The target was 4a-hydroxytetrahydrobiopterin dehydratase from seed plants (Spermatophyta). Its site combined a strand available for backbone pairing, a neighboring helix with a hydrophobic face, and flanking loops.

Target sequence: MADLTSKKCVPCDSKDIRPMSEQSANELLAQVQGWNLLSEGGVMKLHRSCKVKSFTKGLEFFQLVADVAEAEGHHPDLHLVGWNNVKIDIWTHSVGGLTENDFILAAKINSLHVEHLLRRKAVA

Starting minibinder, 68 residues: MDAIARLSYDRKTGNYRLVIKSPDGRLRIEVERDGRDRDARRNFRAFLRRVRRFARRFNARWESFEIL

In silico complex, binder last:
């Protein structure tokens, strides 16, 4: 089984490349815990929200995420709103939707060692 | 990376907003703080220093910023 974290994002700039179907996206979604599908303006995105322990720890979290994104050549939208609310959206702009790259990036973000930066939500 | 940083104030929401993005627009980081909050106004210089330091970690150049 190919683990998403072992893969490398590839350039996705061909006009012949189409966004992933919702069915295919849901199948990959099972491999990236904590992420959800979100549709905005006809564009399907991976979305994750969480709270950080402080404003400064939120900036530290974003630095770590940005480092992964630079290494992969694939980048998320990062929002820190209020002092501690983080929202991360991942999608592939050239195709207007999701590609495997988005899931590879999400999996690598999940692999970051960031528990010391995030508030842990109570178990529901 | 060659990031670009902009700090602005949104009059409708009352928030200060830092945007850092790459020139090709692929990376976008947005940070907002409530500017009507008494602590934000009192600590504005400290806030500015923190966001400038954060932007420096991205080797960012300031395009502009406006304080209203």
């Amino acid at each position: 089984m190919a683990d998403l974290t072992s893969k490398k994002c590839v350039p996705c700039d061909s006009k012949d490349i189409r966004p992933m179907s919702e069915q295919s996206a849901n199948e990959l979604l099972a491999q990236v815990q904590g992420w959800n599908l979100l549709s905005e303006g006809g564009v399907m995105k991976l979305h994750r929200s969480c709270k950080v322990k402080s404003f400064t720890k939120g900036l530290e979290f974003f630095q770590l995420v940005a480092d992964v994104a630079e290494a992969e050549g694939h980048h998320p939208d990062l929002h820190l709103v209020g002092w501690n609310n983080v929202k991360i959206d991942i999608w592939t702009h050239s195709v207007g939707g999701l590609t495997e790259n988005d899931f590879i990036l999400a999996a690598k973000i999940n692999s970051l060692h960031v528990e010391h930066l995030l508030r842990r939500k109570a178990v529901a | 990376m060659d990031a670009i940083a902009r700090l602005s104030y949104d009059r409708k929401t009352g928030n200060y907003r830092l945007v850092i993005k790459s020139p090709d627009g692929r990376l976008r980081i947005e940070v907002e703080r409530d500017g009507r909050d008494r602590d934000a106004r009192r600590n504005f210089r400290a806030f500015l220093r923190r966001v400038r330091r954060f932007a420096r970690r991205f080797n960012a150049r300031w395009e502009s910023f406006e304080i209203l």

The binder's third strand paired with target L78 and L80, while its helix lay against target F55, L59, F62, Q63 and A66. None of these binders was made or assayed, so all structures and outcomes are predictions.

The first candidate was R28->M + R33->M. Binder R28 had paired with the backbone of target L78, and R33 had rested on target F55 and W83. The calculation was indifferent, and the starting design was retained. Both methionines preserved these contacts, and M28 also touched target D77.

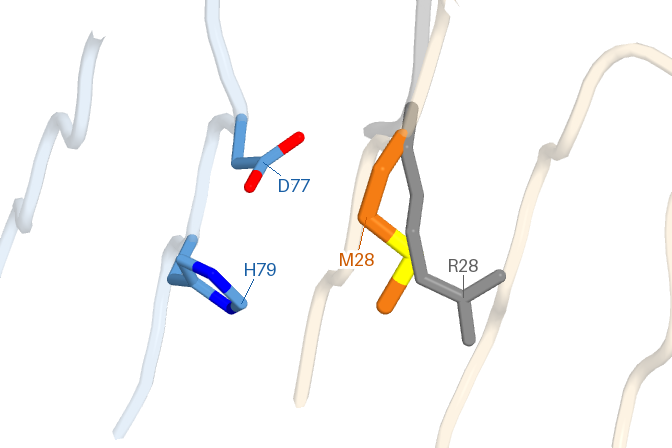
R28->M near target D77 and H79, with the old side chain gray, the new one orange and target residues blue. Throughout, dashed lines are the polar contacts of just the one model drawn; a bond that most other predictions lack is treated as absent in the text.

In L27->F + R57->H, the original leucine had touched target H75 and the arginine target Q63. The calculation favored the pair, which was carried forward. F27 spanned target A66, H75 and P76, and H57 added a hydrogen bond to target D67. Fuller packing by the ring, the new bond, or both may have helped.

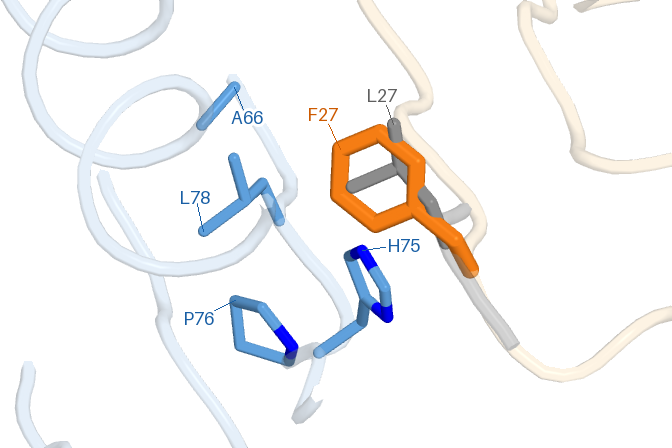
L27->F beside target A66, H75, P76 and L78.

Next came E30->H + D34->R. Binder E30 had paired with target L78 and L80 and leaned on H79, whereas D34 had no lasting contact. This candidate was favored and became the best design so far. H30 kept the same partners, R34 found none, and binder E32 gained packing against target V81. Removing two negative charges may have suited a site containing acidic residues.

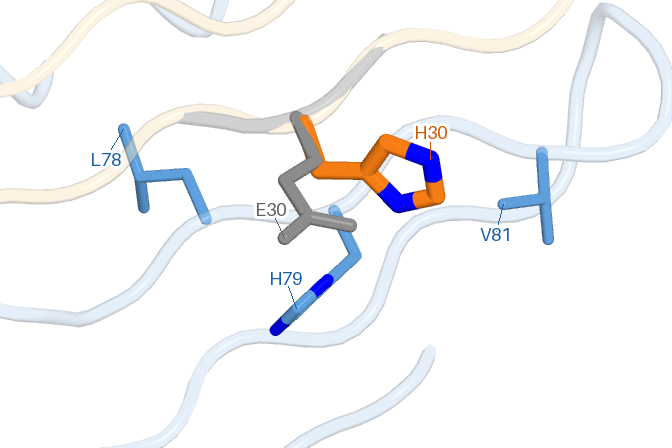
E30->H with target L78, H79 and V81.

H30->W + R33->L replaced side chains lying against target H79 and F55, respectively. It was disfavored. Those contacts persisted, L33 reached target W83, and binder R28 formed a salt bridge with target D77. However, binder V31 lost target L59, suggesting that the gains came at the expense of central packing.

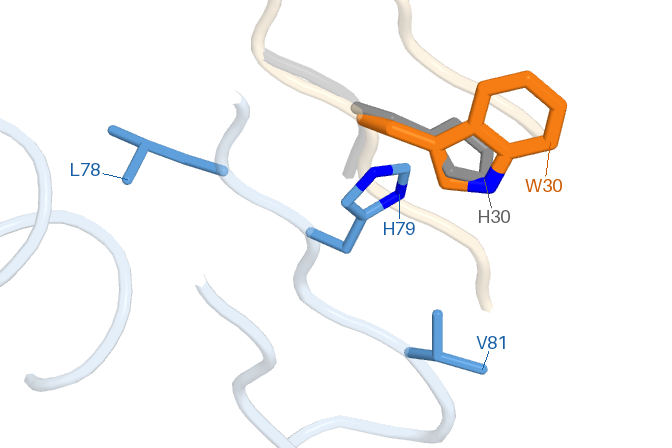
H30->W with target L78, H79 and V81.

R26->S + R33->A shortened arginines that had touched target H93 and F55, respectively. The calculation strongly disfavored it. S26 only grazed target H75 and H93, although A33 still met F55 and binder M1 reached target E70. Reduced packing at H93 was a plausible cost.

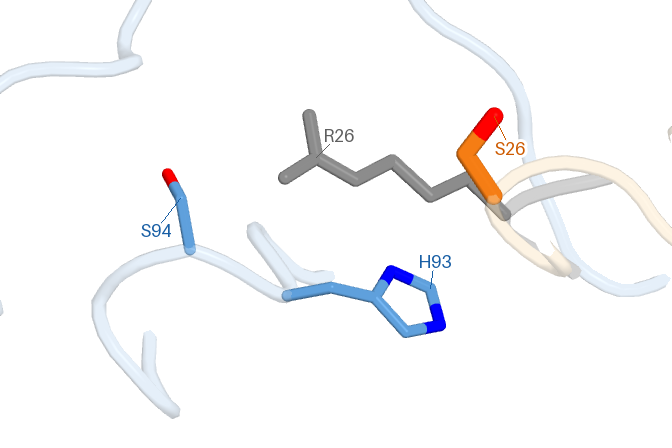
R26->S near target H93 and S94.

In R33->A + R41->L, the first arginine had rested on target F55, while the second, in the binder helix, had no stable partner on the target. The pair was disfavored. A33 retained F55 and L41 stayed unengaged, so the contacts did not explain the decline. It was milder than in the preceding candidate, consistent with an added cost from serine 26 there.

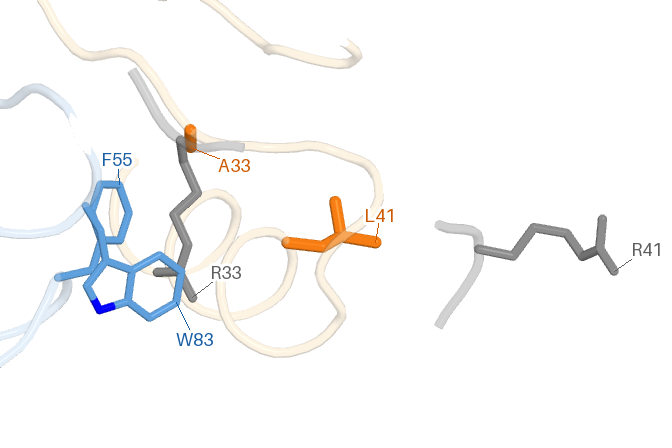
R33->A + R41->L, shown with target F55 and W83.

R26->S + R33->M again changed the residues covering target H93 and F55. The result was heavily disfavored. M33 held F55 and binder M1 reached target E70, but S26 merely brushed target H75. Binder F27 also lost target P76, and V31 lost target L59, suggesting a disturbance extending from loop to strand.

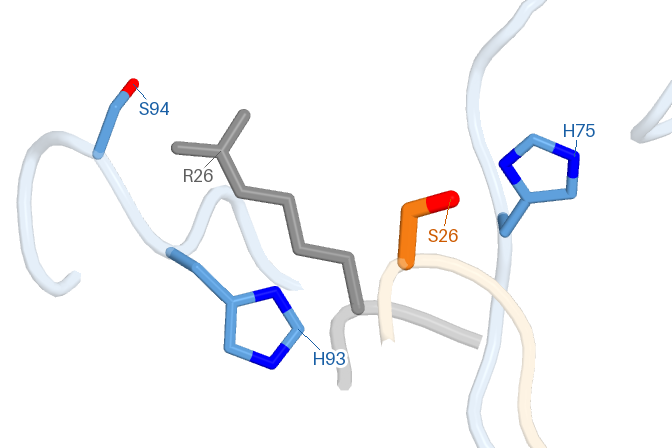
R26->S with target H75, H93 and S94.

Before R28->Y + H57->Y, binder R28 had paired with target L78, and H57 had engaged target Q63 and D67. The calculation showed no clear preference, and neither substitution was kept. The tyrosines maintained these interactions, and Y28 added target D77 and H79. Binder F27 lost target A66 and P76, possibly offsetting the gain.

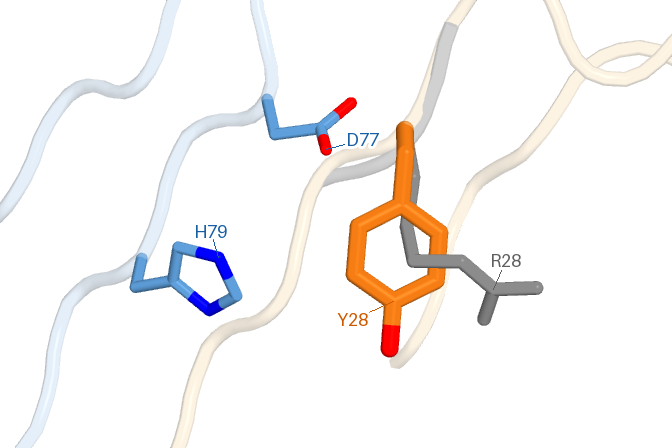
R28->Y beside target D77 and H79.

H30->E + H57->R restored two starting residues, replacing histidines that had contacted target H79 and target Q63 and D67, respectively. It was disfavored by a wide margin. E30 hydrogen-bonded to H79, but R57 lacked the bond to D67, and binder F27 lost target P76. These losses or the restored negative charge could have been responsible.

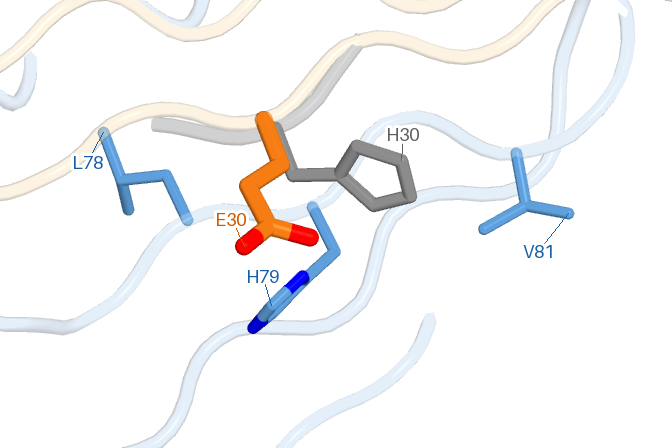
H30->E with target L78, H79 and V81.

R33->E + R50->D reversed two charges. Binder R33 had lain against target F55, and R50, in the helix, had hydrogen-bonded to target T56. The calculation disfavored the combination. E33 exchanged F55 for target W83, and D50 only skimmed target F55, T56 and L59. The lost interactions may have outweighed a new backbone bond from binder E32 to target G82.

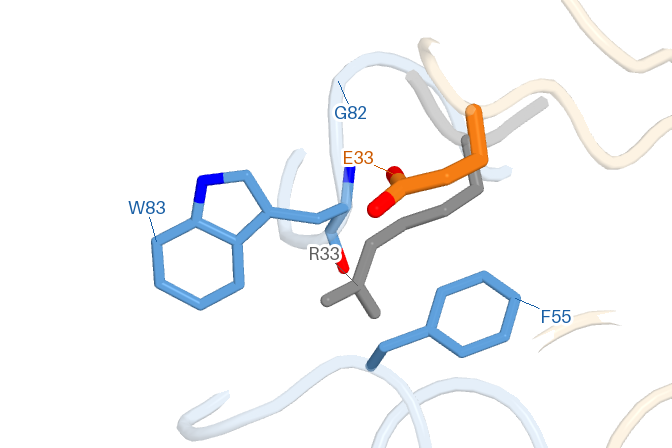
R33->E near target F55, G82 and W83.

G25->S + F54->E altered a loop glycine at the edge of target H93 and a helix phenylalanine seated against target L59, F62 and Q63. This candidate was strongly disfavored, and no reliable bound arrangement emerged. Placing a carboxylate against a largely hydrophobic patch was the likely cause, although loss of glycine's flexibility could have contributed.

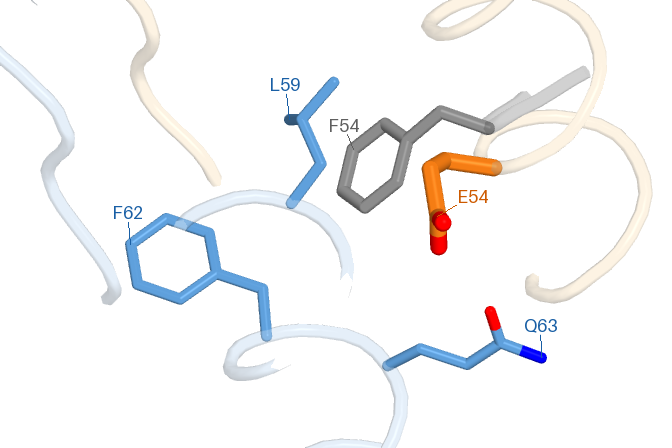
F54->E with target L59, F62 and Q63.

With R26->S + R33->F, the arginines on target H93 and F55 were replaced again. The calculation disfavored the result. S26 made only glancing contact with target H75, F33 lay on target W83 instead of F55, and binder M1 touched target E70. The new contacts apparently did not compensate for the old.

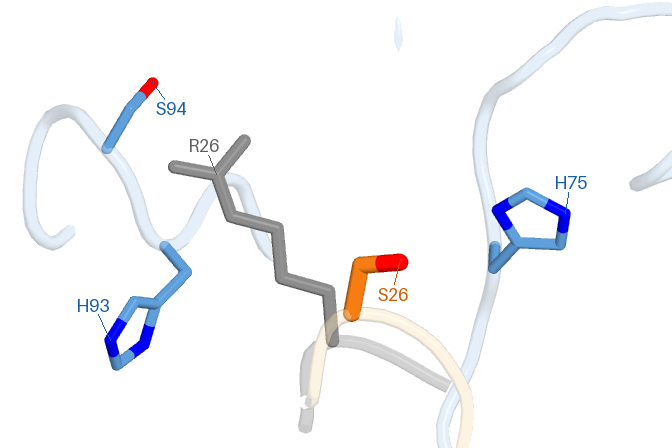
R26->S beside target H75, H93 and S94.

R26->G + F47->Y changed the loop residue on target H93 and a helix residue on target F55. It too was disfavored. G26 bonded to H93 through its backbone and Y47 retained F55, but binder F27 lost target A66. A more flexible loop or the added hydroxyl may have been unfavorable.

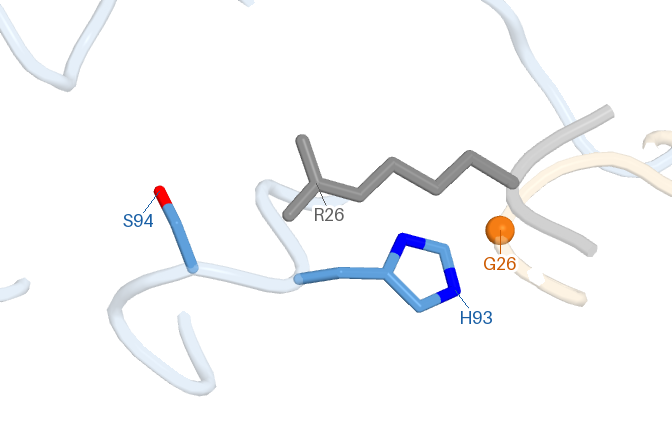
R26->G near target H93 and S94.

In Y16->Q + R50->D, the tyrosine on the binder's second strand had no persistent target contact, while the arginine had bonded to target T56. The calculation strongly favored this candidate, making it the best design so far. Q16 remained off the interface and D50 settled against target F55. Binder E32 gained a backbone bond to target G82, R34 gained one to target W83, and R36 packed against that tryptophan. This extended interface probably accounted for the improvement. Because D50 had been disfavored alongside E33, it could not be credited alone.

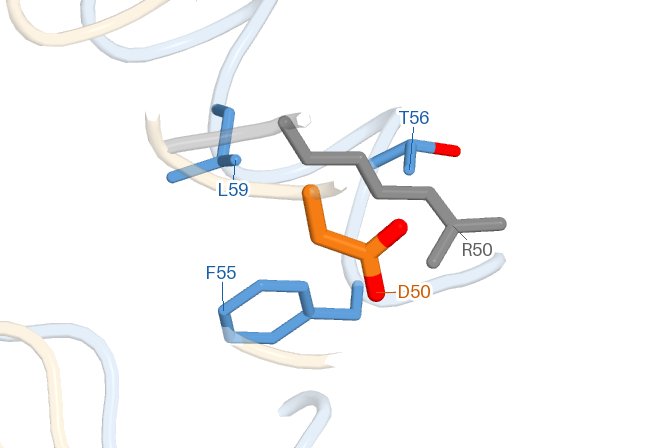
R50->D with target F55, T56 and L59.

R26->M + R33->D followed. Binder R26 now only brushed target H75, P76 and H93, while R33 covered target F55 and W83. The pair was disfavored. M26 packed against H93, and D33 touched W83 and bonded to its backbone but left F55. Binder R34 also lost its bond to W83. The short acidic side chain seemed unable to span both aromatic rings.

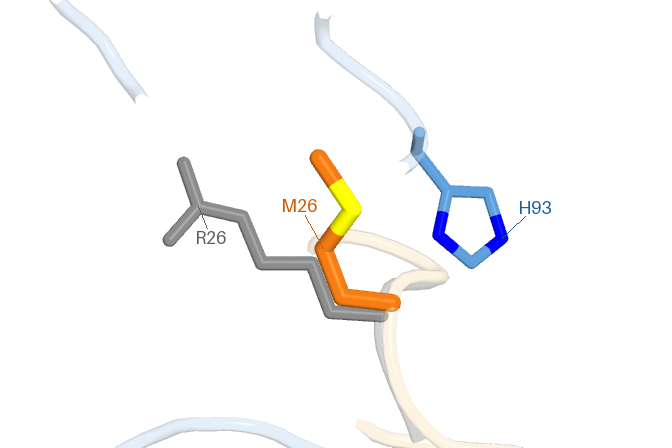
R26->M beside target H93.

D39->S + H57->R replaced a loop residue without stable target contacts and the histidine on target Q63 and D67. The calculation rated it about equal, and it was not adopted. S39 stayed unengaged, while R57 kept Q63 and formed a salt bridge with D67, which may have substituted for the histidine's hydrogen bond.

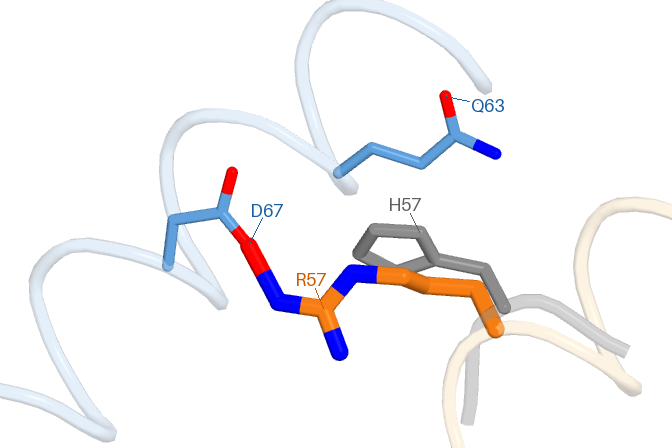
H57->R with target Q63 and D67.

S22->Y + A40->L enlarged a loop residue and a helix residue, neither of which had consistently touched the target. The calculation disfavored it. Y22 grazed target E70, L40 made no lasting contact, and binder D50 gained packing against target T56. These contacts offered no clear explanation.

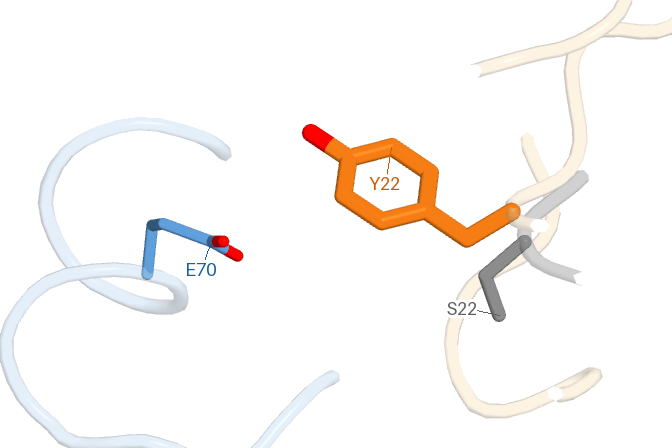
S22->Y near target E70.

The best design overall carried Y16->Q + L27->F + E30->H + D34->R + R50->D + R57->H. It was strongly favored over the start, and its interface was predicted with confidence.

Final sequence: MDAIARLSYDRKTGNQRLVIKSPDGRFRIHVERRGRDRDARRNFRAFLRDVRRFARHFNARWESFEIL

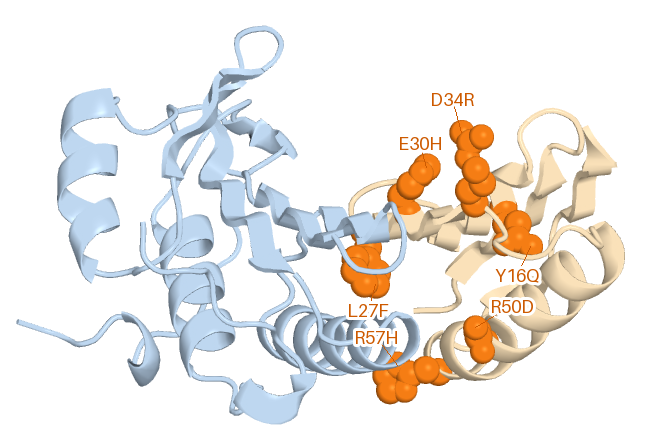
The final complex, with the target pale blue, the binder pale orange and side chains that differ from the start as orange spheres.

Overall, the predictions favored a binder strand whose backbone at positions 28, 30 and 32 paired with target L78, L80 and G82, continuing to a bond between position 34 and target W83. Hydrophobic binder residues I29, V31, F47, V51, F54 and F58 covered the surface formed by target F55, L59, F62, A66, L78 and L80. Around this center, the favored design had an aromatic ring at 27 against target H75 and P76, histidine at 30 against target H79, and a hydrogen-bond donor at 57 for target D67. Arginine at 33 spanned target F55 and W83, and aspartate at 50 was favored together with glutamine at 16.

The predictions went against candidates with an acid at binder position 54 or 33, glutamate or tryptophan at 30, or a replacement for R26, and no candidate replacing R33 was favored. Since substitutions were always made in pairs, these preferences for individual positions remained inferences.